Student: How does a nanobody grip a surface where oily side chains lie among charged groups and exposed loop backbone? That is the problem at this site on a superoxide dismutase from Alphaproteobacteria.

Target sequence: MFQLPELEYDEGALEPHISRRTMEFHHGKHHRAYVEGLNAAIAGTRFETMSLEAIIIACASSDSPEERKIFNNAGQHWNHSFFWKCMRPGAGGQPVGPVATLLGDAFGGLPEFREQFIQHGKAHFGSGWLWLVMADDGLEICTTHDADTPFVEGKLPLLVCDLWEHAYYLDYQNQRAEFLARFIDQLADWRFVADALERAGLLVPDEAEAVVMPADATGNN

Starting nanobody: QLQLVESGGGLVQAGGSMRLSCAASGTGIIISMGWHRQAPGKQRELVARIALGRTYYDDSVKGRFTISRDNTKNTVYLQMNSLKVEDTAVYYCAAVDGLLPLSDDDDNIYWGQGTQVTVSS

Folding the sequences together gives this model.
């Protein structure tokens, strides 16, 4: 049985950028409903003993109505769990070290990344998710529809922001762009991003710039 | 659940070449694949890694070993040239599931059973 994860911070800790009332509904009701829907949908199936991620992968390309329901609930549970983890009270600000280098290489720097991130989220029609990922060609911004996730395509998620209206409407109404700006400026946890990259072995410079690489920067111990 | 099957080990004379292969099967999203080795009485050490098209090499093998990956087959290769007696070890394939940032346990890192490489003088 999957459980609603506890937040690592108080429901009001993201104020004023995400209100306590939004978190009460978003985590306490929306995310909970996906967890409960997932548990109900997998009861008595082979999925009962599988990890959340294995369920998502197994169901991602299925046309079965039952497996589509499993995928949607599992994907939303995963995406919301990641959303809470990639934010921290009092975060945002400037990425440091190799993360800053990667943003420079991919986008031209943090201001350029910020503008592109907001533009992608504004341009996304309907419900979905806005991501920073690591792909084969470096850092990339993408959106996914509904409950979809980039990791089924082999991209490493680093940040996600919820584009479903339940994420922002109480605080921002139709101003999705302002919500995205607050997410990047004040909530995105660049330490979480760096940790994810380090544990995946992705923080070292490319080979052309790898004249000096600390051994512990490769993530091997 | 990922399973890793290594092949290609064996006995080779110093100065020779050998190619190791590791095929991944099962369910998973593989971000990183690589090779570690463990010589008798030593700790397991990273030899080479390929992660989303980026490569890393231990200094002791740089210029002699080349790692490559065929994403369509989820297979990683280690081409080992100019082998030295010091390269003698059990070589283990490793794969990192792309779900690592969310997982709280170590089962996102998968290991092969290992293949012996022996370099004779």
């Amino acid at each position: 049985m999957f459980q609603l994860p506890e937040l690592e911070y108080d429901e009001g800790a993201l104020e004023p950028h995400i209100s306590r009332r939004t978190m009460e509904f978003h985590h306490g009701k929306h995310h909970r409903a996906y967890v409960e829907g997932l548990n109900a949908a997998i009861a008595g199936t082979r999925f009962e003993t599988m990890s959340l991620e294995a369920i998502i992968i197994a169901c991602a390309s299925s046309d079965s109505p039952e497996e589509r329901k499993i995928f949607n609930n599992a994907g939303q549970h995963w995406n919301h769990s990641f959303f809470w983890k990639c934010m921290r009270p009092g975060a945002g600000g400037q990425p440091v070290g190799p993360v800053a280098t990667l943003l420079g290489d991919a986008f031209g720097g943090l201001p350029e990344f910020r503008e592109q991130f907001i533009q992608h989220g504004k341009a996304h029609f309907g419900s979905g998710w806005l991501w920073l990922v690591m792909a084969d060609d470096g850092l990339e911004i993408c959106t996914t529809h509904d409950a979809d996730t980039p990791f089924v395509e082999g991209k490493l998620p680093l940040l996600v922001c919820d584009l479903w209206e339940h994420a922002y409407y109480l605080d921002y109404q139709n101003q999705r762009a302002e919500f995205l700006a607050r997410f990047i400026d004040q909530l995105a946890d660049w330490r979480f991003v760096a940790d994810a990259l380090e544990r995946a072995g992705l923080l070292v410079p490319d080979e052309a710039e790898a004249v000096v690489m600390p051994a512990d920067a490769t993530g091997n111990n | 659940q990922l399973q890793l099957v290594e092949s290609g080990g064996g006995l080779v004379q110093a100065g020779g070449s050998m190619r190791l292969s590791c095929a991944a099967s099962g369910t998973g999203i593989i971000i990183s694949m690589g090779w570690h080795r463990q010589a008798p009485g030593k700790q397991r050490e990273l030899v080479a890694r390929i992660a989303l098209g980026r490569t890393y090499y231990d200094d002791s093998v740089k210029g002699r070993f080349t790692i490559s990956r065929d994403n369509t087959k989820n297979t990683v290769y280690l081409q080992m040239n100019s082998l030295k007696v010091e390269d003698t070890a059990v070589y283990y394939c490793a794969a990192v599931d792309g779900l690592l940032p969310l997982s709280d346990d170590d089962d996102n890192i998968y290991w092969g059973q290992g293949t012996q490489v022996t370099v004779s003088s």

Tutor: It has to cover nonpolar surface while leaving polar groups a partner or access to water. Every structure and outcome here is a computed prediction, and real binding may differ. Numbering runs sequentially along each chain, without an antibody scheme, and each trial is compared with the parent sequence, the best design so far.

Student: What does the replacement R49Y do in the binder's CDR2?

Tutor: It is predicted to impair binding. Arg49 rests against target Gly201 in a loop, whereas the tyrosine variant cannot be placed reliably, so the cause is unclear. Arginine stays.

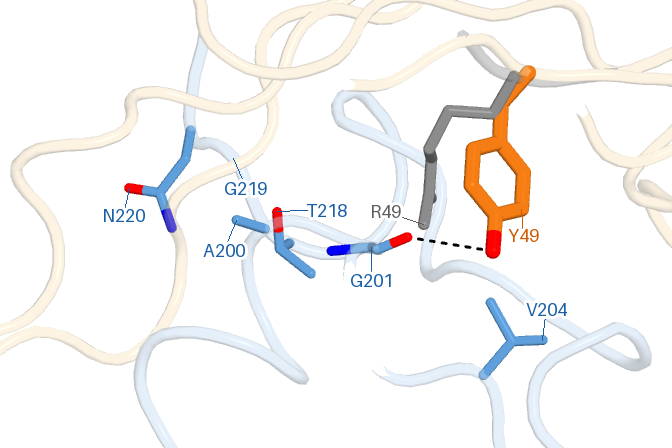
R49Y near target Gly201 and Val204, with the old side chain gray, the new one orange and target residues blue. These views use one predicted model apiece and draw its polar contacts as dashes; the description keeps to bonds found in a majority of the models.

Student: And R54F, also in CDR2?

Tutor: That is a predicted gain. Arg54 only grazes target Leu102, Gly138 and Leu202, while phenylalanine lies against target Met134 and the Asp136 to Gly138 loop. Binder Thr27 also picks up target Ala54. A flat nonpolar ring probably covers this surface better than a flexible, charged chain, despite the nearby aspartates. Phe54 enters the parent sequence.

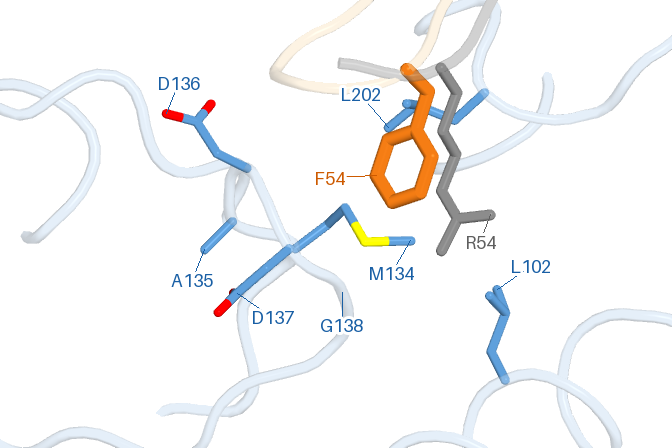
R54F beside target Met134, Asp136, Asp137 and Gly138.

Student: What about I31R in CDR1?

Tutor: Predicted binding is greatly reduced. Ile31 sits among target Leu156, Ala200 and Leu202, and the arginine variant has no dependable arrangement. Burying a charge in that nonpolar patch is likely costly, so isoleucine remains.

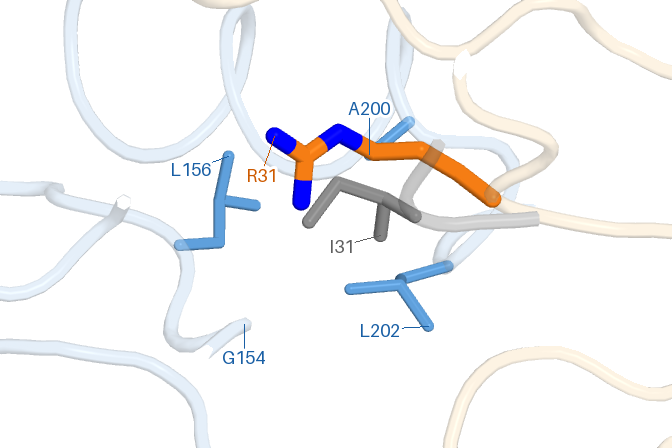
I31R with target Leu156, Ala200 and Leu202.

Student: How does F54N compare?

Tutor: This variant is expected to be a much weaker binder, and its position on the target is uncertain. A small polar amide presumably cannot replace the ring's coverage of target Met134 and the adjoining loop. Phe54 is kept.

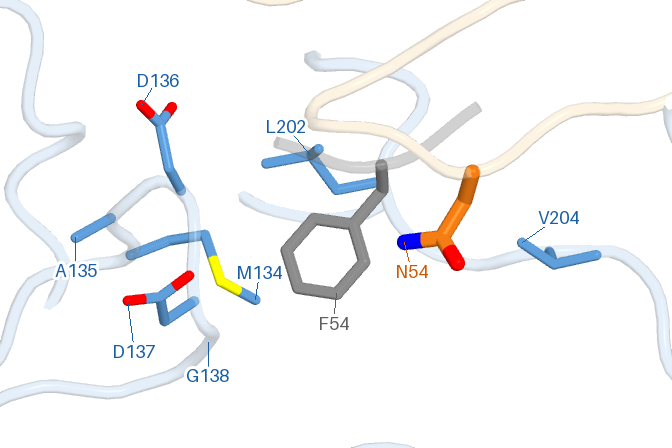
F54N near target Met134 and Asp136 to Gly138.

Student: What happens with L99W in CDR3?

Tutor: Predicted binding is essentially unchanged. Leu99 touches target Glu53, Phe151 and Pro157. Tryptophan keeps these and adds target Gly154, but binder Asp105 loses its backbone hydrogen bond to target Arg199. There seems to be room for a larger hydrophobic group, without net benefit. The parent sequence retains leucine.

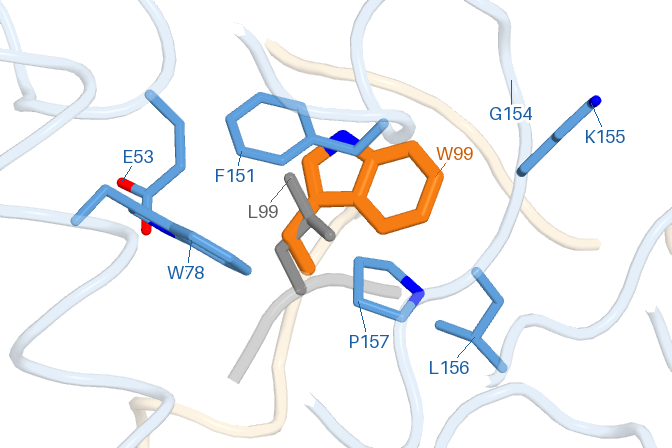
L99W among target Glu53, Phe151, Gly154 and Pro157.

Student: And the trial with F54Y?

Tutor: It gives a predicted loss. Tyrosine forms a hydrogen bond to the backbone of target Asp136, but trades phenylalanine's packing for target Val212, Met213 and Pro214. Binder Leu52 also loses target Ala135. Accommodating the hydroxyl may cost more in packing than the bond repays, and Phe54 stays.

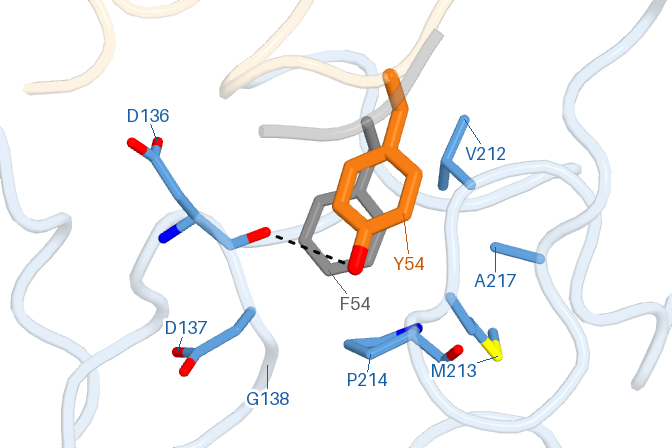
F54Y with target Asp136, Val212, Met213 and Pro214.

Student: What does L52K do in CDR2?

Tutor: It is predicted to impair binding severely. Leu52 nestles against target Met134, Ala135 and Leu202, and no trustworthy placement emerges with lysine. These nonpolar neighbours probably offer little compensation for stripping water from a charge. Leucine is retained.

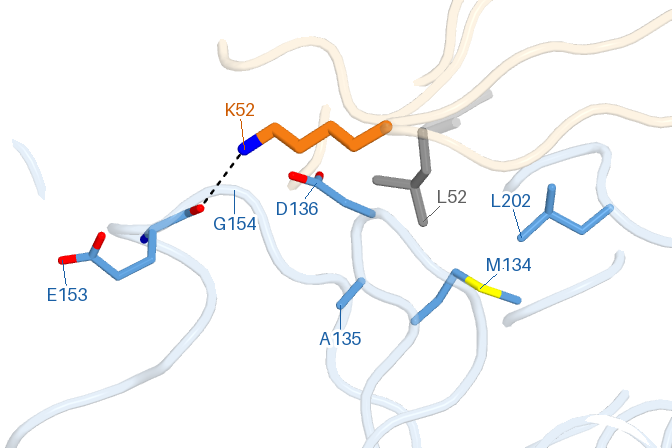
L52K near target Met134, Ala135 and Leu202.

Student: And next door, A51Y?

Tutor: A large predicted loss follows. The methyl group of Ala51 meets target Leu202. The variant's geometry is unresolved, but a plausible reading is that tyrosine is too bulky for the space. Alanine stays.

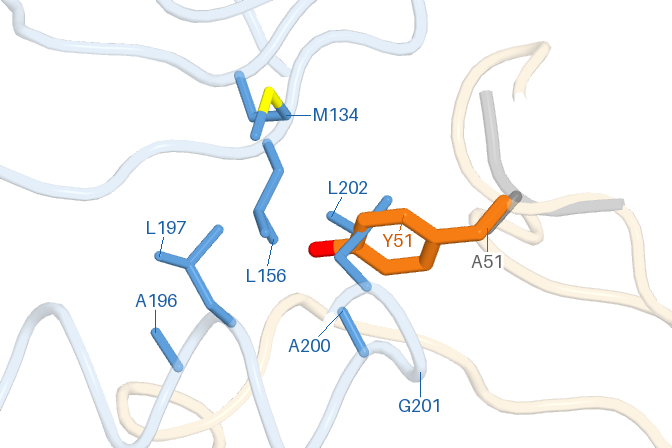
A51Y laid onto the parent's pose, with target Met134, Leu156 and Leu202.

Student: How does N108Y fare in CDR3?

Tutor: Predicted binding is improved. Asn108 hydrogen bonds to the backbone of target Arg199, while tyrosine leans against that helix residue, perhaps offering it a broader surface. The nanobody also shifts: its Ser32 bonds to the backbone of target Ala200, its Pro101 meets target Leu156, and its Thr27 leaves target Ala54. The benefit may partly reflect that resettling. Tyr108 is carried forward.

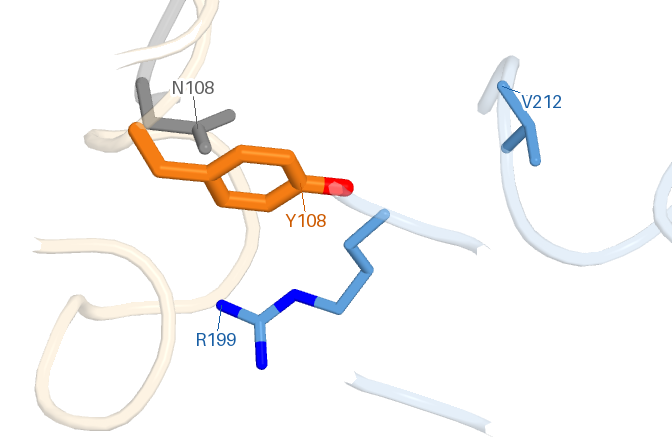
N108Y with target Arg199 and Val212.

Student: What about P101L in the same loop?

Tutor: A much weaker binder is expected. Pro101 contacts target Phe82 and Leu156, and the leucine variant lacks a reliable binding mode. Both residues are nonpolar, so proline's compact shape or its restraint on the backbone may be what matters. Proline remains.

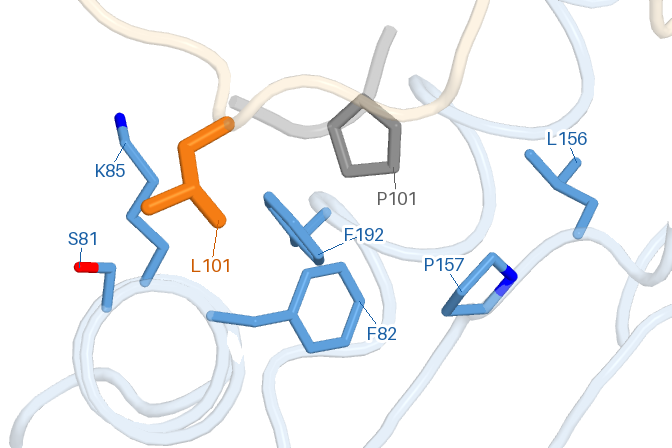
P101L overlaid on the parent's pose, with target Phe82, Leu156 and Phe192.

Student: And G98L, also in CDR3?

Tutor: This replacement is predicted to improve binding greatly. Gly98 only brushes target Leu156, whereas leucine packs against target Phe151, Gly154, Lys155 and Leu156, probably filling vacant space with nonpolar bulk. As the binder shifts, its Ile31 gains contact with target Ala200 and its Phe54 with target Asp136 and Asp137. Binder Pro101 and Leu102 lose target Leu156 and Ser81, respectively. Leu98 joins the parent sequence.

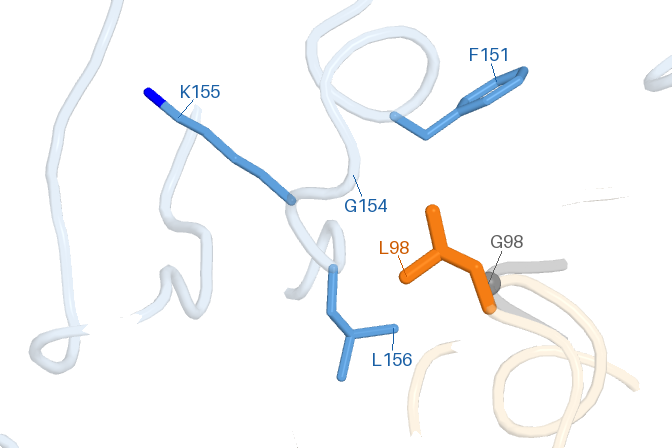
G98L among target Phe151, Gly154, Lys155 and Leu156.

Student: What does R49Y do in this parent sequence?

Tutor: Predicted binding is again reduced. Either residue touches target Gly201 and hydrogen bonds to its backbone, so the local contacts do not explain the difference. Farther away, binder Leu99 loses target Pro157. Arg49 is kept.

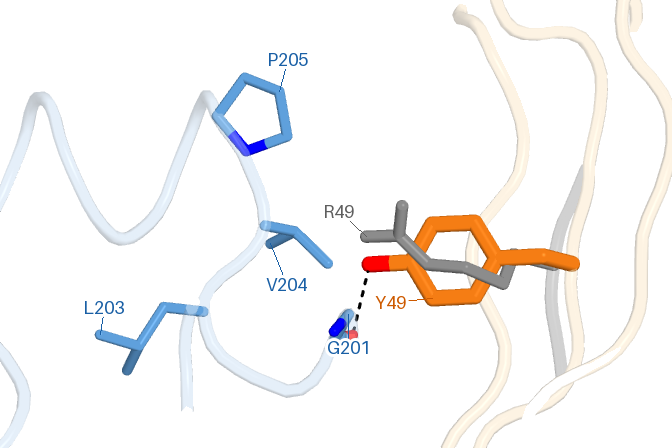
R49Y beside target Gly201, Leu203, Val204 and Pro205.

Student: How about S32D in CDR1?

Tutor: That brings a large predicted loss. Ser32 hydrogen bonds to the backbone of target Ala200, and the aspartate variant cannot be positioned with confidence. Serine's hydroxyl may donate to the carbonyl oxygen, which a carboxylate would instead repel. Serine stays.

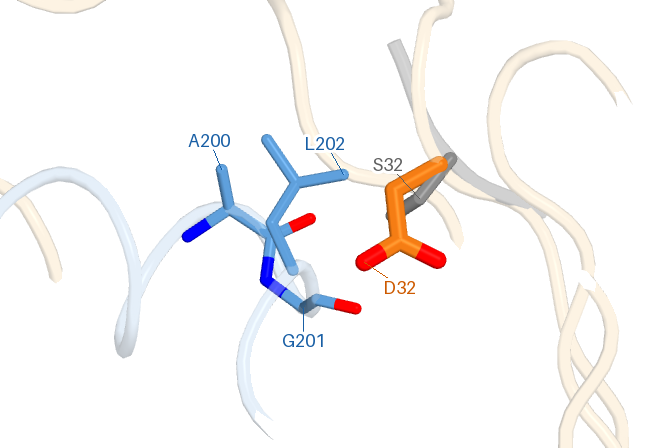
S32D superimposed on the parent's pose, with target Ala200, Gly201 and Leu202.

Student: And L52K in the current background?

Tutor: Once more, predicted binding is sharply reduced. Lysine makes a salt bridge with target Asp136 and a hydrogen bond to the backbone of target Gly154, but gives up leucine's packing. Binder Ile29 also loses target Ile57 and Val152, and binder Ala51 loses target Leu202. The polar links apparently cannot repay the lost nonpolar contact, so Leu52 remains.

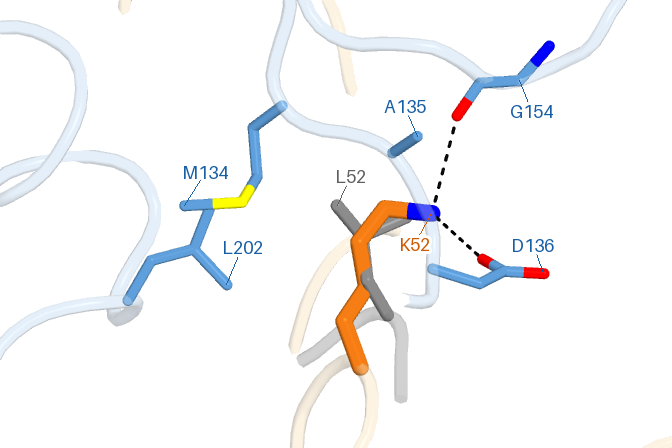
L52K with target Met134, Asp136, Gly154 and Leu202.

Student: What comes of Y56R in CDR2?

Tutor: It is expected to make a far weaker binder. Tyr56 lies against target Pro205, which arginine scarcely reaches. In CDR3, Leu100 gains target Arg199 and Leu102 gains target Ser81, but Leu98 loses target Gly154, and Leu99 loses target Trp78 and Phe151. Aromatic rings pair well with proline, and this pairing may steady the wider interface. Tyr56 is retained.

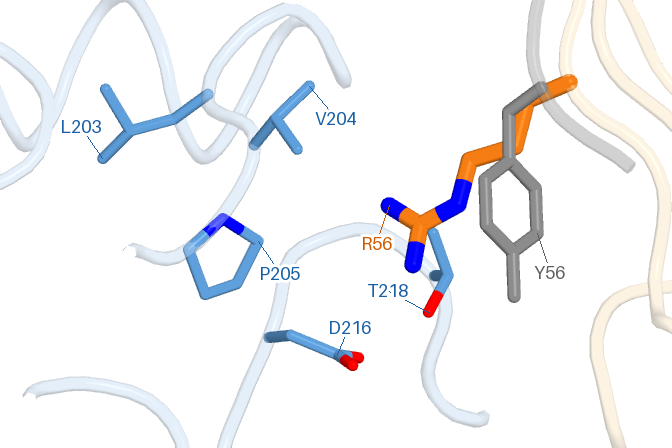
Y56R near target Leu203, Val204 and Pro205.

Student: Which design comes out best overall?

Tutor: The one carrying R54F+G98L+N108Y. Its interface is modelled with confidence, and it is expected to be a much stronger binder than the start.

Final sequence: QLQLVESGGGLVQAGGSMRLSCAASGTGIIISMGWHRQAPGKQRELVARIALGFTYYDDSVKGRFTISRDNTKNTVYLQMNSLKVEDTAVYYCAAVDLLLPLSDDDDYIYWGQGTQVTVSS

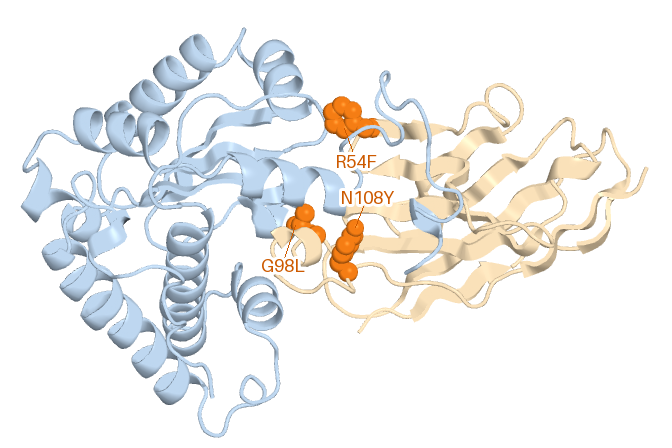
The whole final complex, with the target pale blue, the binder pale orange and the R54F+G98L+N108Y side chains as orange spheres.

Student: So what does this target want from a binder?

Tutor: The predictions favor a closely fitted nonpolar core. Binder Leu98, Leu99 and Leu102 cover the region around target Trp78, Phe82, Phe151 and Leu156, flanked by binder Ile29 and Ile31. Binder Leu52 and a small Ala51 meet target Leu202, while proline suits binder position 101. Aromatic rings are favored around that core: Phe54 on the target's Asp136 loop, Tyr56 on target Pro205 and Tyr108 on target Arg199.

The favored polar groups have specific partners. Binder Ser32 and Arg49 bond to the target backbone at Ala200 and Gly201, and binder Asp104 pairs with target Lys85, though no trial tests that salt bridge. On the binder, the predictions argue against positive charge at 31, 52 or 56, a carboxylate at 32, bulk at 51, tyrosine at 49, leucine at 101 and polar groups at 54. They also caution against accepting a new hydrogen bond or salt bridge at the expense of good packing.